The surface this binder covers runs from a helical stretch of the target across to a neighbouring strand, with a loop at one edge, and it mixes hydrophobic side chains with charged ones. The target is an antibiotic biosynthesis monooxygenase from Actinomycetes, and the binder is a helical minibinder of 64 residues.

Target sequence: MAYVVLATWIAKPGEADAIRKILETVTPGNRAEEKVLAFQAHVSKDDPNTFVLYEKYADASGYADHRGTEAFKTHVLGDAIPRLADRTVREFETIE

Starting binder sequence: SNMTEPERQALIAREIKFTKSDIVFHKGVLAALERGGASKRNLFQAREEVEDSKALLVALKGMQ

Co-folded model of the target and the binder:
Amino acid sequence: MAYVVLATWIAKPGEADAIRKILETVTPGNRAEEKVLAFQAHVSKDDPNTFVLYEKYADASGYADHRGTEAFKTHVLGDAIPRLADRTVREFETIE
Amino acid sequence: SNMTEPERQALIAREIKFTKSDIVFHKGVLAALERGGASKRNLFQAREEVEDSKALLVALKGMQ
Repeated sequence: MAYVVLATWIAKPGEADAIRKILETVTPGNRAEEKVLAFQAHVSKDDPNTFVLYEKYADASGYADHRGTEAFKTHVLGDAIPRLADRTVREFETIE
Repeated sequence: SNMTEPERQALIAREIKFTKSDIVFHKGVLAALERGGASKRNLFQAREEVEDSKALLVALKGMQ
């Protein structure tokens, strides 16, 4: 298998629009990374401050590579994460 | 076993390299959450990730 990351981001009040724009900005580059098999951000229909990021990598090194990119450092660590009330990450391997 | 001692040492060294990178990453996430004033629950979990990664590094070095 593949290596899957599910990240739940809960934006602080008033930050949801900024989070949405950041996710729109980074998604094309994230999808272009060699070991990224899928990357899709979602906004909750029940709570506009809640986002779920589905990330699928060829293996765990793909996730490590992703976290070391300049785009990740600038847009995620430097911009998005400080706007969050809560960030929870869960990791999975695909069955099969 | 099908793994030679050199192969075992190479695997451990690779895991050490990944774990060192994880420590740096988790510290960066913690600092970003602190700057943004994340919830106490999230700060606690982020601190636990840092400590868990450090503990893993110690264990891996002990396997060499």

On the target, the helices contribute A60, S61, Y63, A64, R67, F72, L77, G78, I81 and P82, the strand contributes A85, D86, R87 and V89, and the loop contributes K12. All structures and binding outcomes here are computed predictions, not measurements. Each variant makes one replacement in the binder and is compared with the best design so far, on which it is built.

The variant with L to K at position 33, set against the starting design, is predicted to be a far weaker binder. L33, in the binder's first helix, rests against target I81, and with lysine there the binder has no reliable placement. The likely cause is that a charge takes the place of a hydrophobic contact.

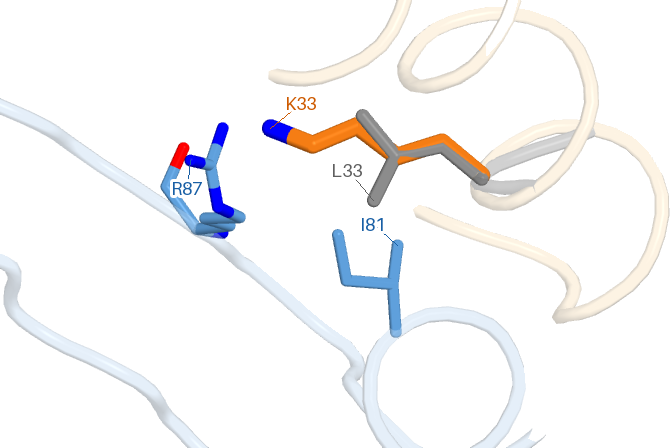
L to K at position 33, laid onto the earlier design's pose, with the old side chain gray, the new one orange and target I81 and R87 blue. These views use one predicted model apiece and draw its polar contacts as dashes; the text follows the consensus of the predictions, so the two can differ.

After A to H at position 32, the binder is expected to hold the target far more loosely than the starting design does. A32, also in the first helix, fits against target I81 and P82. The histidine variant yields no dependable complex, which suggests that a ring cannot enter the space a methyl group fills.

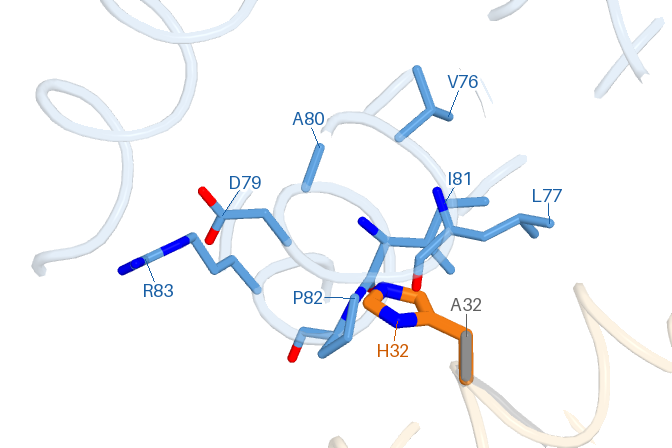
A to H at position 32, laid onto the earlier design's pose, near target L77, I81 and P82.

Computationally, the binder carrying N to L at position 42 binds far more favorably than the starting design. N42, in the second helix, lies against target D86 and R87 and hydrogen bonds to the R87 backbone. Leucine keeps only the D86 contact. Binder S39 also loses its hydrogen bonds to the backbone of target A85, while binder A32 gains contact with target L77. The binder may be settling better onto the hydrophobic patch, though the contacts alone do not explain so large a gain. L42 is carried forward.

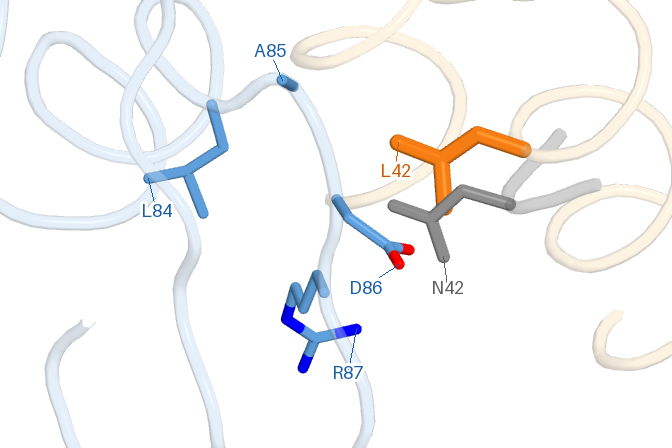
N to L at position 42, with target L84, A85, D86 and R87.

The variant with G to Y at position 37, set against the best design so far, is a weaker binder in the prediction. This position is in the loop between the binder's helices, and both residues only graze target K12. The ring adds no useful contact, and the contacts do not account for the loss.

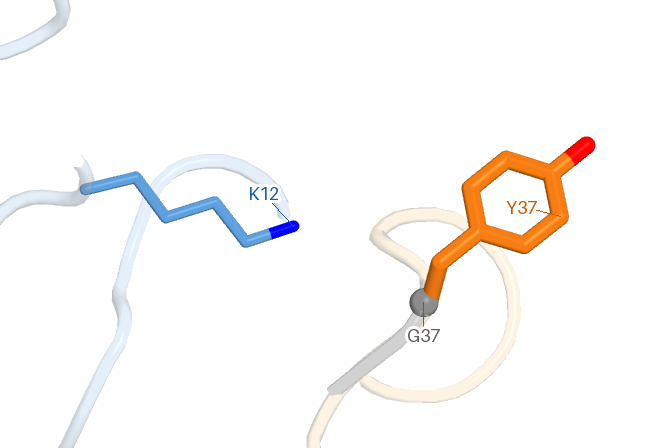
G to Y at position 37, beside target K12.

After R to P at position 35, the modelled binder holds on far more loosely than the best design so far. R35, near the end of the first helix, hydrogen bonds to the backbone of target L77. With proline, the binder's placement becomes uncertain. Proline lacks the backbone amide hydrogen that a helix uses, so distortion of the helix is a plausible cause.

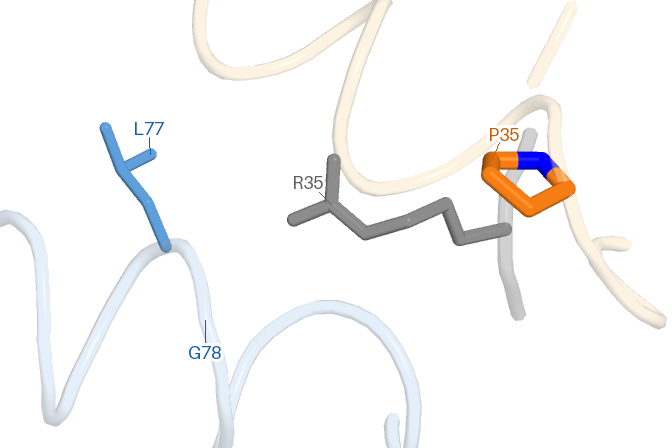
R to P at position 35, with target L77 and G78.

Computationally, the binder carrying D to Q at position 22 binds much less favorably than the best design so far. D22, in the first helix, forms a salt bridge with target R67. Glutamine still reaches that arginine but offers only a neutral hydrogen bond, so the negative charge appears to be what matters.

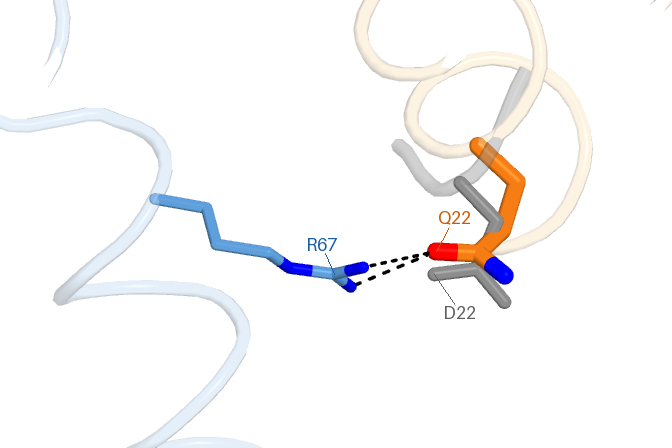
D to Q at position 22, facing target R67.

The variant with A to L at position 32 is predicted to be a far weaker binder than the best design so far. Binder A32 now nestles among target L77, I81 and P82, and with leucine no convincing bound arrangement emerges. Leucine suits the hydrophobic character of these neighbours, so its size is the probable obstacle.

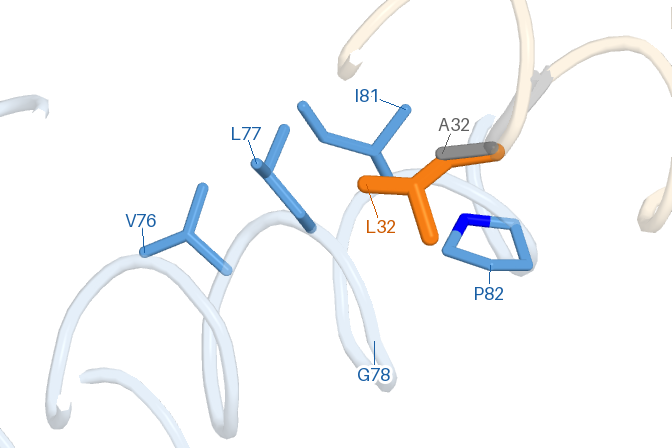
A to L at position 32, laid onto the earlier design's pose, among target V76, L77, G78, I81 and P82.

After A to V at position 32, the binder's predicted hold is far looser than that of the best design so far. Alanine's fit against target L77, I81 and P82 gives way to an uncertain complex. Valine is only two carbons larger, but it branches next to the backbone, which may both crowd the target and strain the helix.

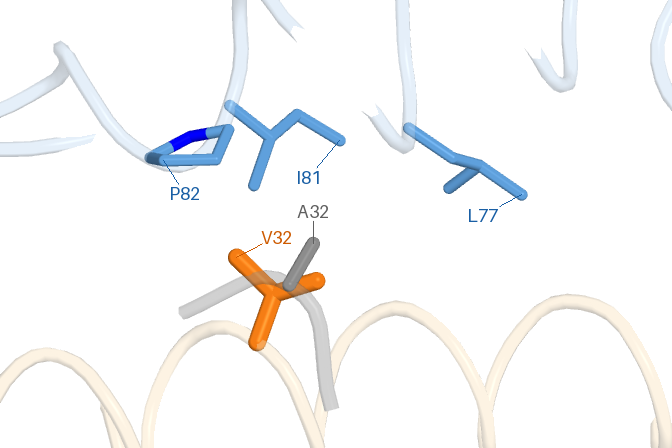
A to V at position 32, with target L77, I81 and P82.

Computationally, the binder carrying G to Q at position 37 binds comparably to the best design so far. Glutamine, like glycine, only brushes target K12. The binder's loop can apparently accept a side chain here, so the tyrosine result is unlikely to reflect a strict need for glycine. G37 stays.

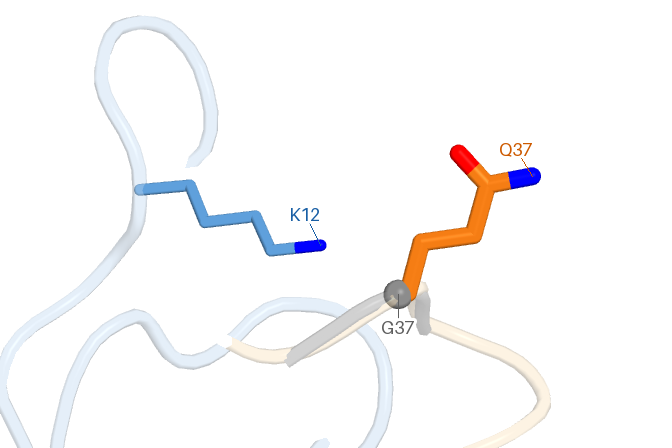
G to Q at position 37, beside target K12.

The variant with V to W at position 29, set against the best design so far, is modelled as a much weaker binder. V29, in the first helix, leans on target R87, and the tryptophan variant cannot be placed with confidence. The large indole probably keeps the helix from approaching the target closely enough.

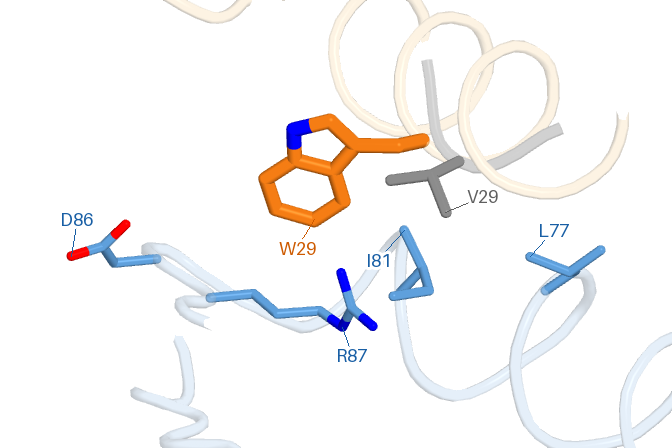
V to W at position 29, with target L77, I81, D86 and R87.

After L to R at position 42, the binder is expected to hold on far more loosely than the best design so far. L42 sits against target D86, so arginine might seem to offer a salt bridge, yet no trustworthy complex results. Its length, or its charge near target R87, may be the difficulty.

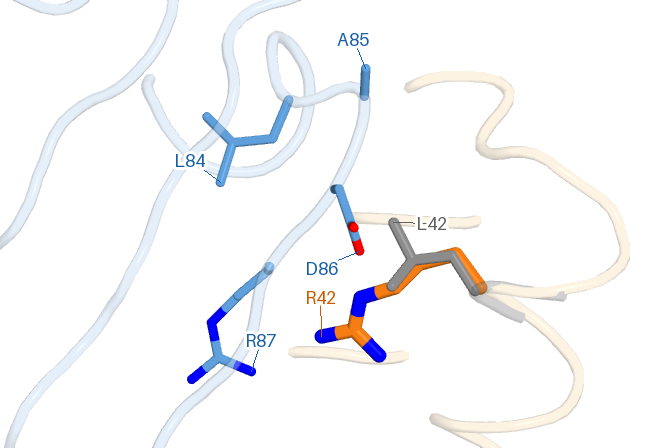
L to R at position 42, laid onto the earlier design's pose, with target L84, A85, D86 and R87.

Computationally, the binder carrying F to Y at position 25 binds more favorably than the best design so far. F25, in the first helix, lays its ring against target R67 and F72. Tyrosine preserves both contacts and adds a hydrogen bond to target R87. The gain plausibly comes from a hydroxyl that reaches a polar partner without disturbing the ring. Y25 is carried forward with L42.

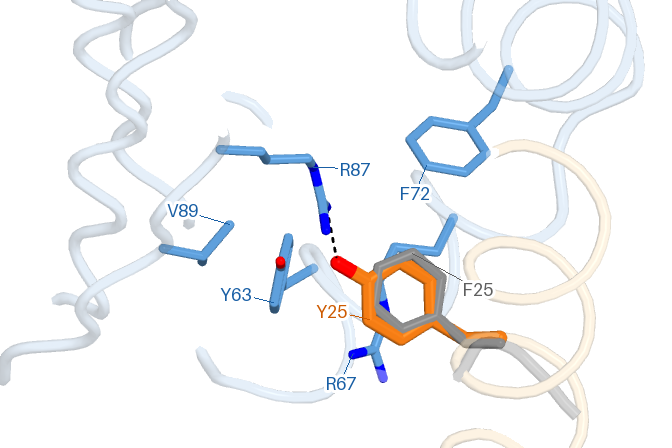
F to Y at position 25, with target Y63, R67, F72, R87 and V89.

The variant with Y to W at position 25 is predicted to be a far weaker binder than the best design so far. Tryptophan still meets target R67 and F72 and also reaches L77, but the hydrogen bond to target R87 is gone. Phenylalanine lacks that bond too and seems to cost less, so the wider ring may also fit poorly.

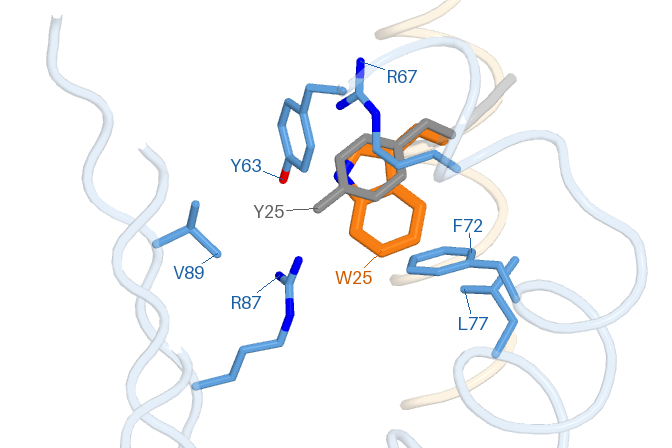
Y to W at position 25, with target Y63, R67, F72, L77 and R87.

After A to I at position 32, the modelled hold on the target is far looser than that of the best design so far. Where alanine tucks against target L77, I81 and P82, isoleucine leaves the binder without a well-defined position. It combines leucine's bulk with valine's branching, and crowding is again the likely cause.

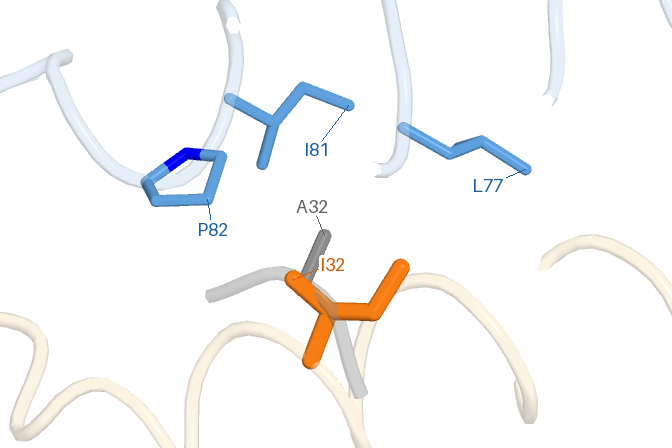
A to I at position 32, with target L77, I81 and P82.

Computationally, the binder carrying A to V at position 32, this time alongside Y25, binds much less favorably than the best design so far. No reliable arrangement replaces alanine's contacts with target L77, I81 and P82. The extra hydrogen bond from binder Y25 apparently cannot offset a poor fit here, and A32 stays.

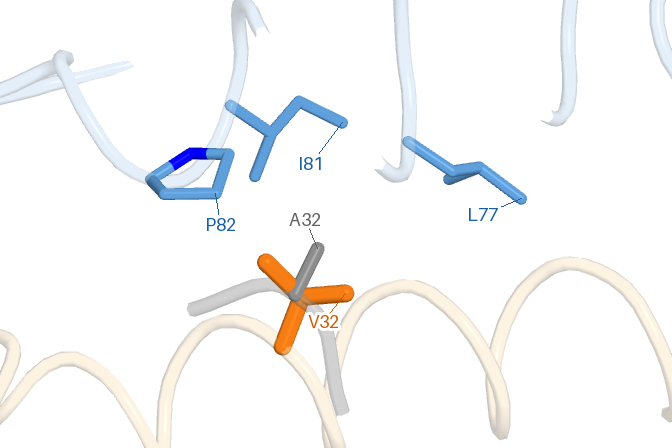
A to V at position 32 in the Y25 binder, with target L77, I81 and P82.

The variant with L to D at position 42, set against the best design so far, is a far weaker predicted binder. Aspartate puts a negative charge close to target D86, where leucine makes an uncharged contact. Binder R41 loses its salt bridge to that residue and binder V29 parts from target R87, although binder F18 gains contact with target A64. Repulsion probably pushes the binder off the strand.

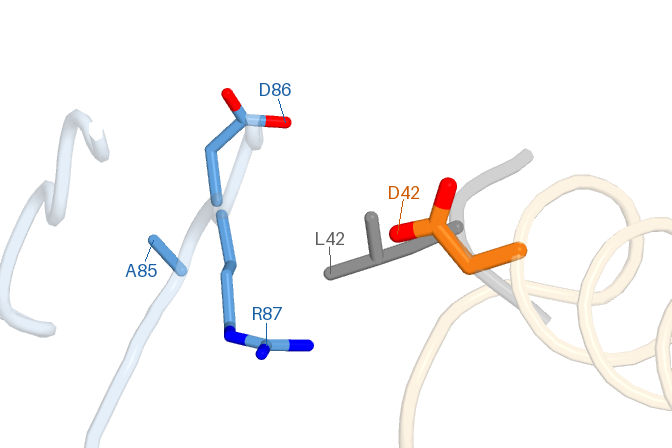
L to D at position 42, with target A85, D86 and R87.

After F to L at position 18, the binder is predicted to hold on more tightly than the best design so far. F18, in the first helix, contacts target S61, whereas leucine meets both A60 and S61. Hydrogen bonds also appear from binder S21 to target R67 and from binder Y25 to target Y63. The smaller side chain may let this part of the helix seat better. L18 is carried forward.

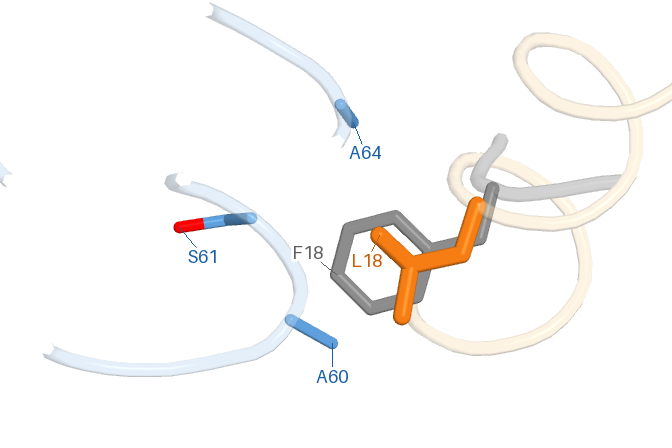
F to L at position 18, with target A60, S61 and A64.

Computationally, the binder carrying R to T at position 35 binds comparably to the best design so far. In this design R35 only skims target L77 and G78, and threonine makes no lasting contact. The arginine seems dispensable, which supports reading the proline result as a backbone effect. R35 stays.

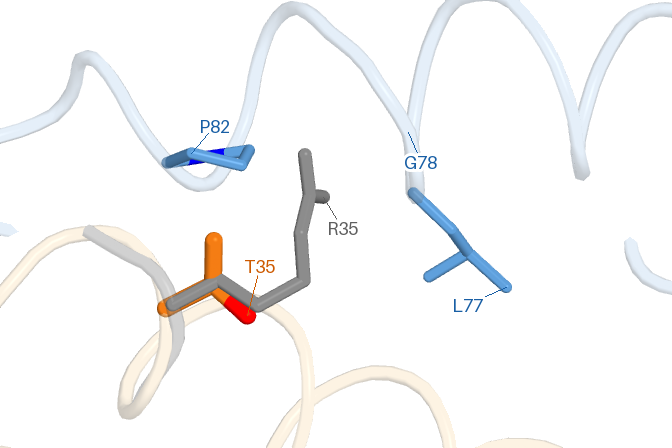
R to T at position 35, with target L77, G78 and P82.

The variant with K to E at position 17, set against the best design so far, is predicted to be an equivalent binder. Neither side chain at this first-helix position engages the target consistently, which probably explains why reversing the charge matters so little. K17 stays.

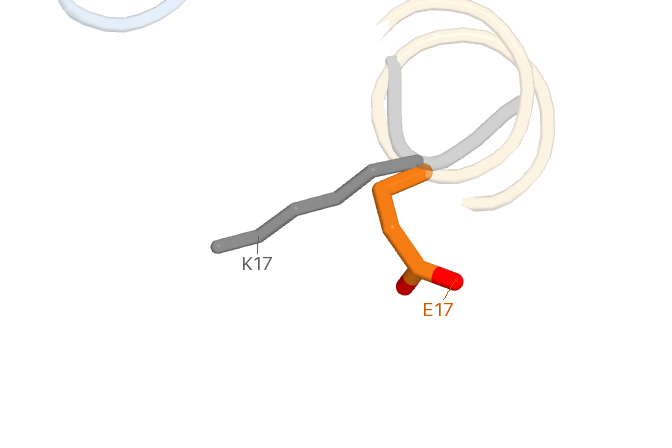
K to E at position 17, with no target residue near enough to be drawn.

The best design overall combines F to L at position 18, F to Y at position 25 and N to L at position 42. It is predicted to bind far better than the start, and its interface is modelled with confidence.

Final binder sequence: SNMTEPERQALIAREIKLTKSDIVYHKGVLAALERGGASKRLLFQAREEVEDSKALLVALKGMQ

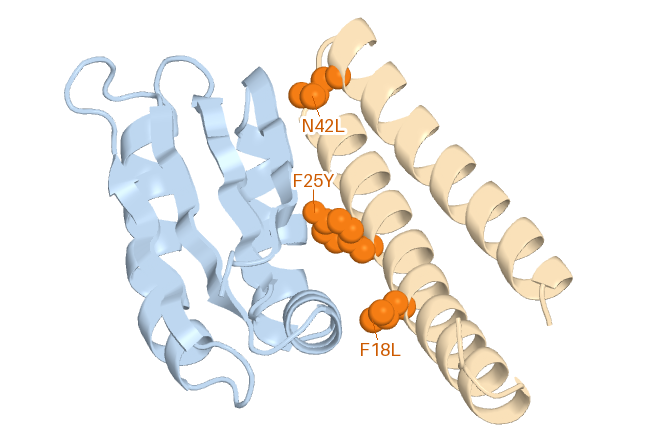
The whole final complex, with the target pale blue, the binder pale orange and the side chains that differ from the start as orange spheres.

The predictions favor a binder whose first helix carries most of the interface with closely fitted side chains. Leucine suits position 18, against target A60 and S61, better than phenylalanine does. Target R67 calls for a negative charge at position 22, accompanied by a hydrogen bond from binder S21. Tyrosine is the preferred ring at position 25, lying against target R67 and F72 while hydrogen bonding to Y63 and R87. The target's hydrophobic patch of L77, I81 and P82 takes binder V29, A32 and L33, with alanine preferred to every larger residue tried at position 32. On the second helix, the favored arrangement is an uncharged leucine at position 42, with binder R41 supplying the salt bridge to target D86.

The predictions argue against added bulk at position 32, tryptophan at 25 or 29, lysine at 33, a neutral replacement at 22, either charge at 42, proline at 35 and tyrosine at 37. Positions with little or no target contact offer more freedom: glutamate at 17, threonine at 35 and glutamine at 37 each leave predicted binding about the same.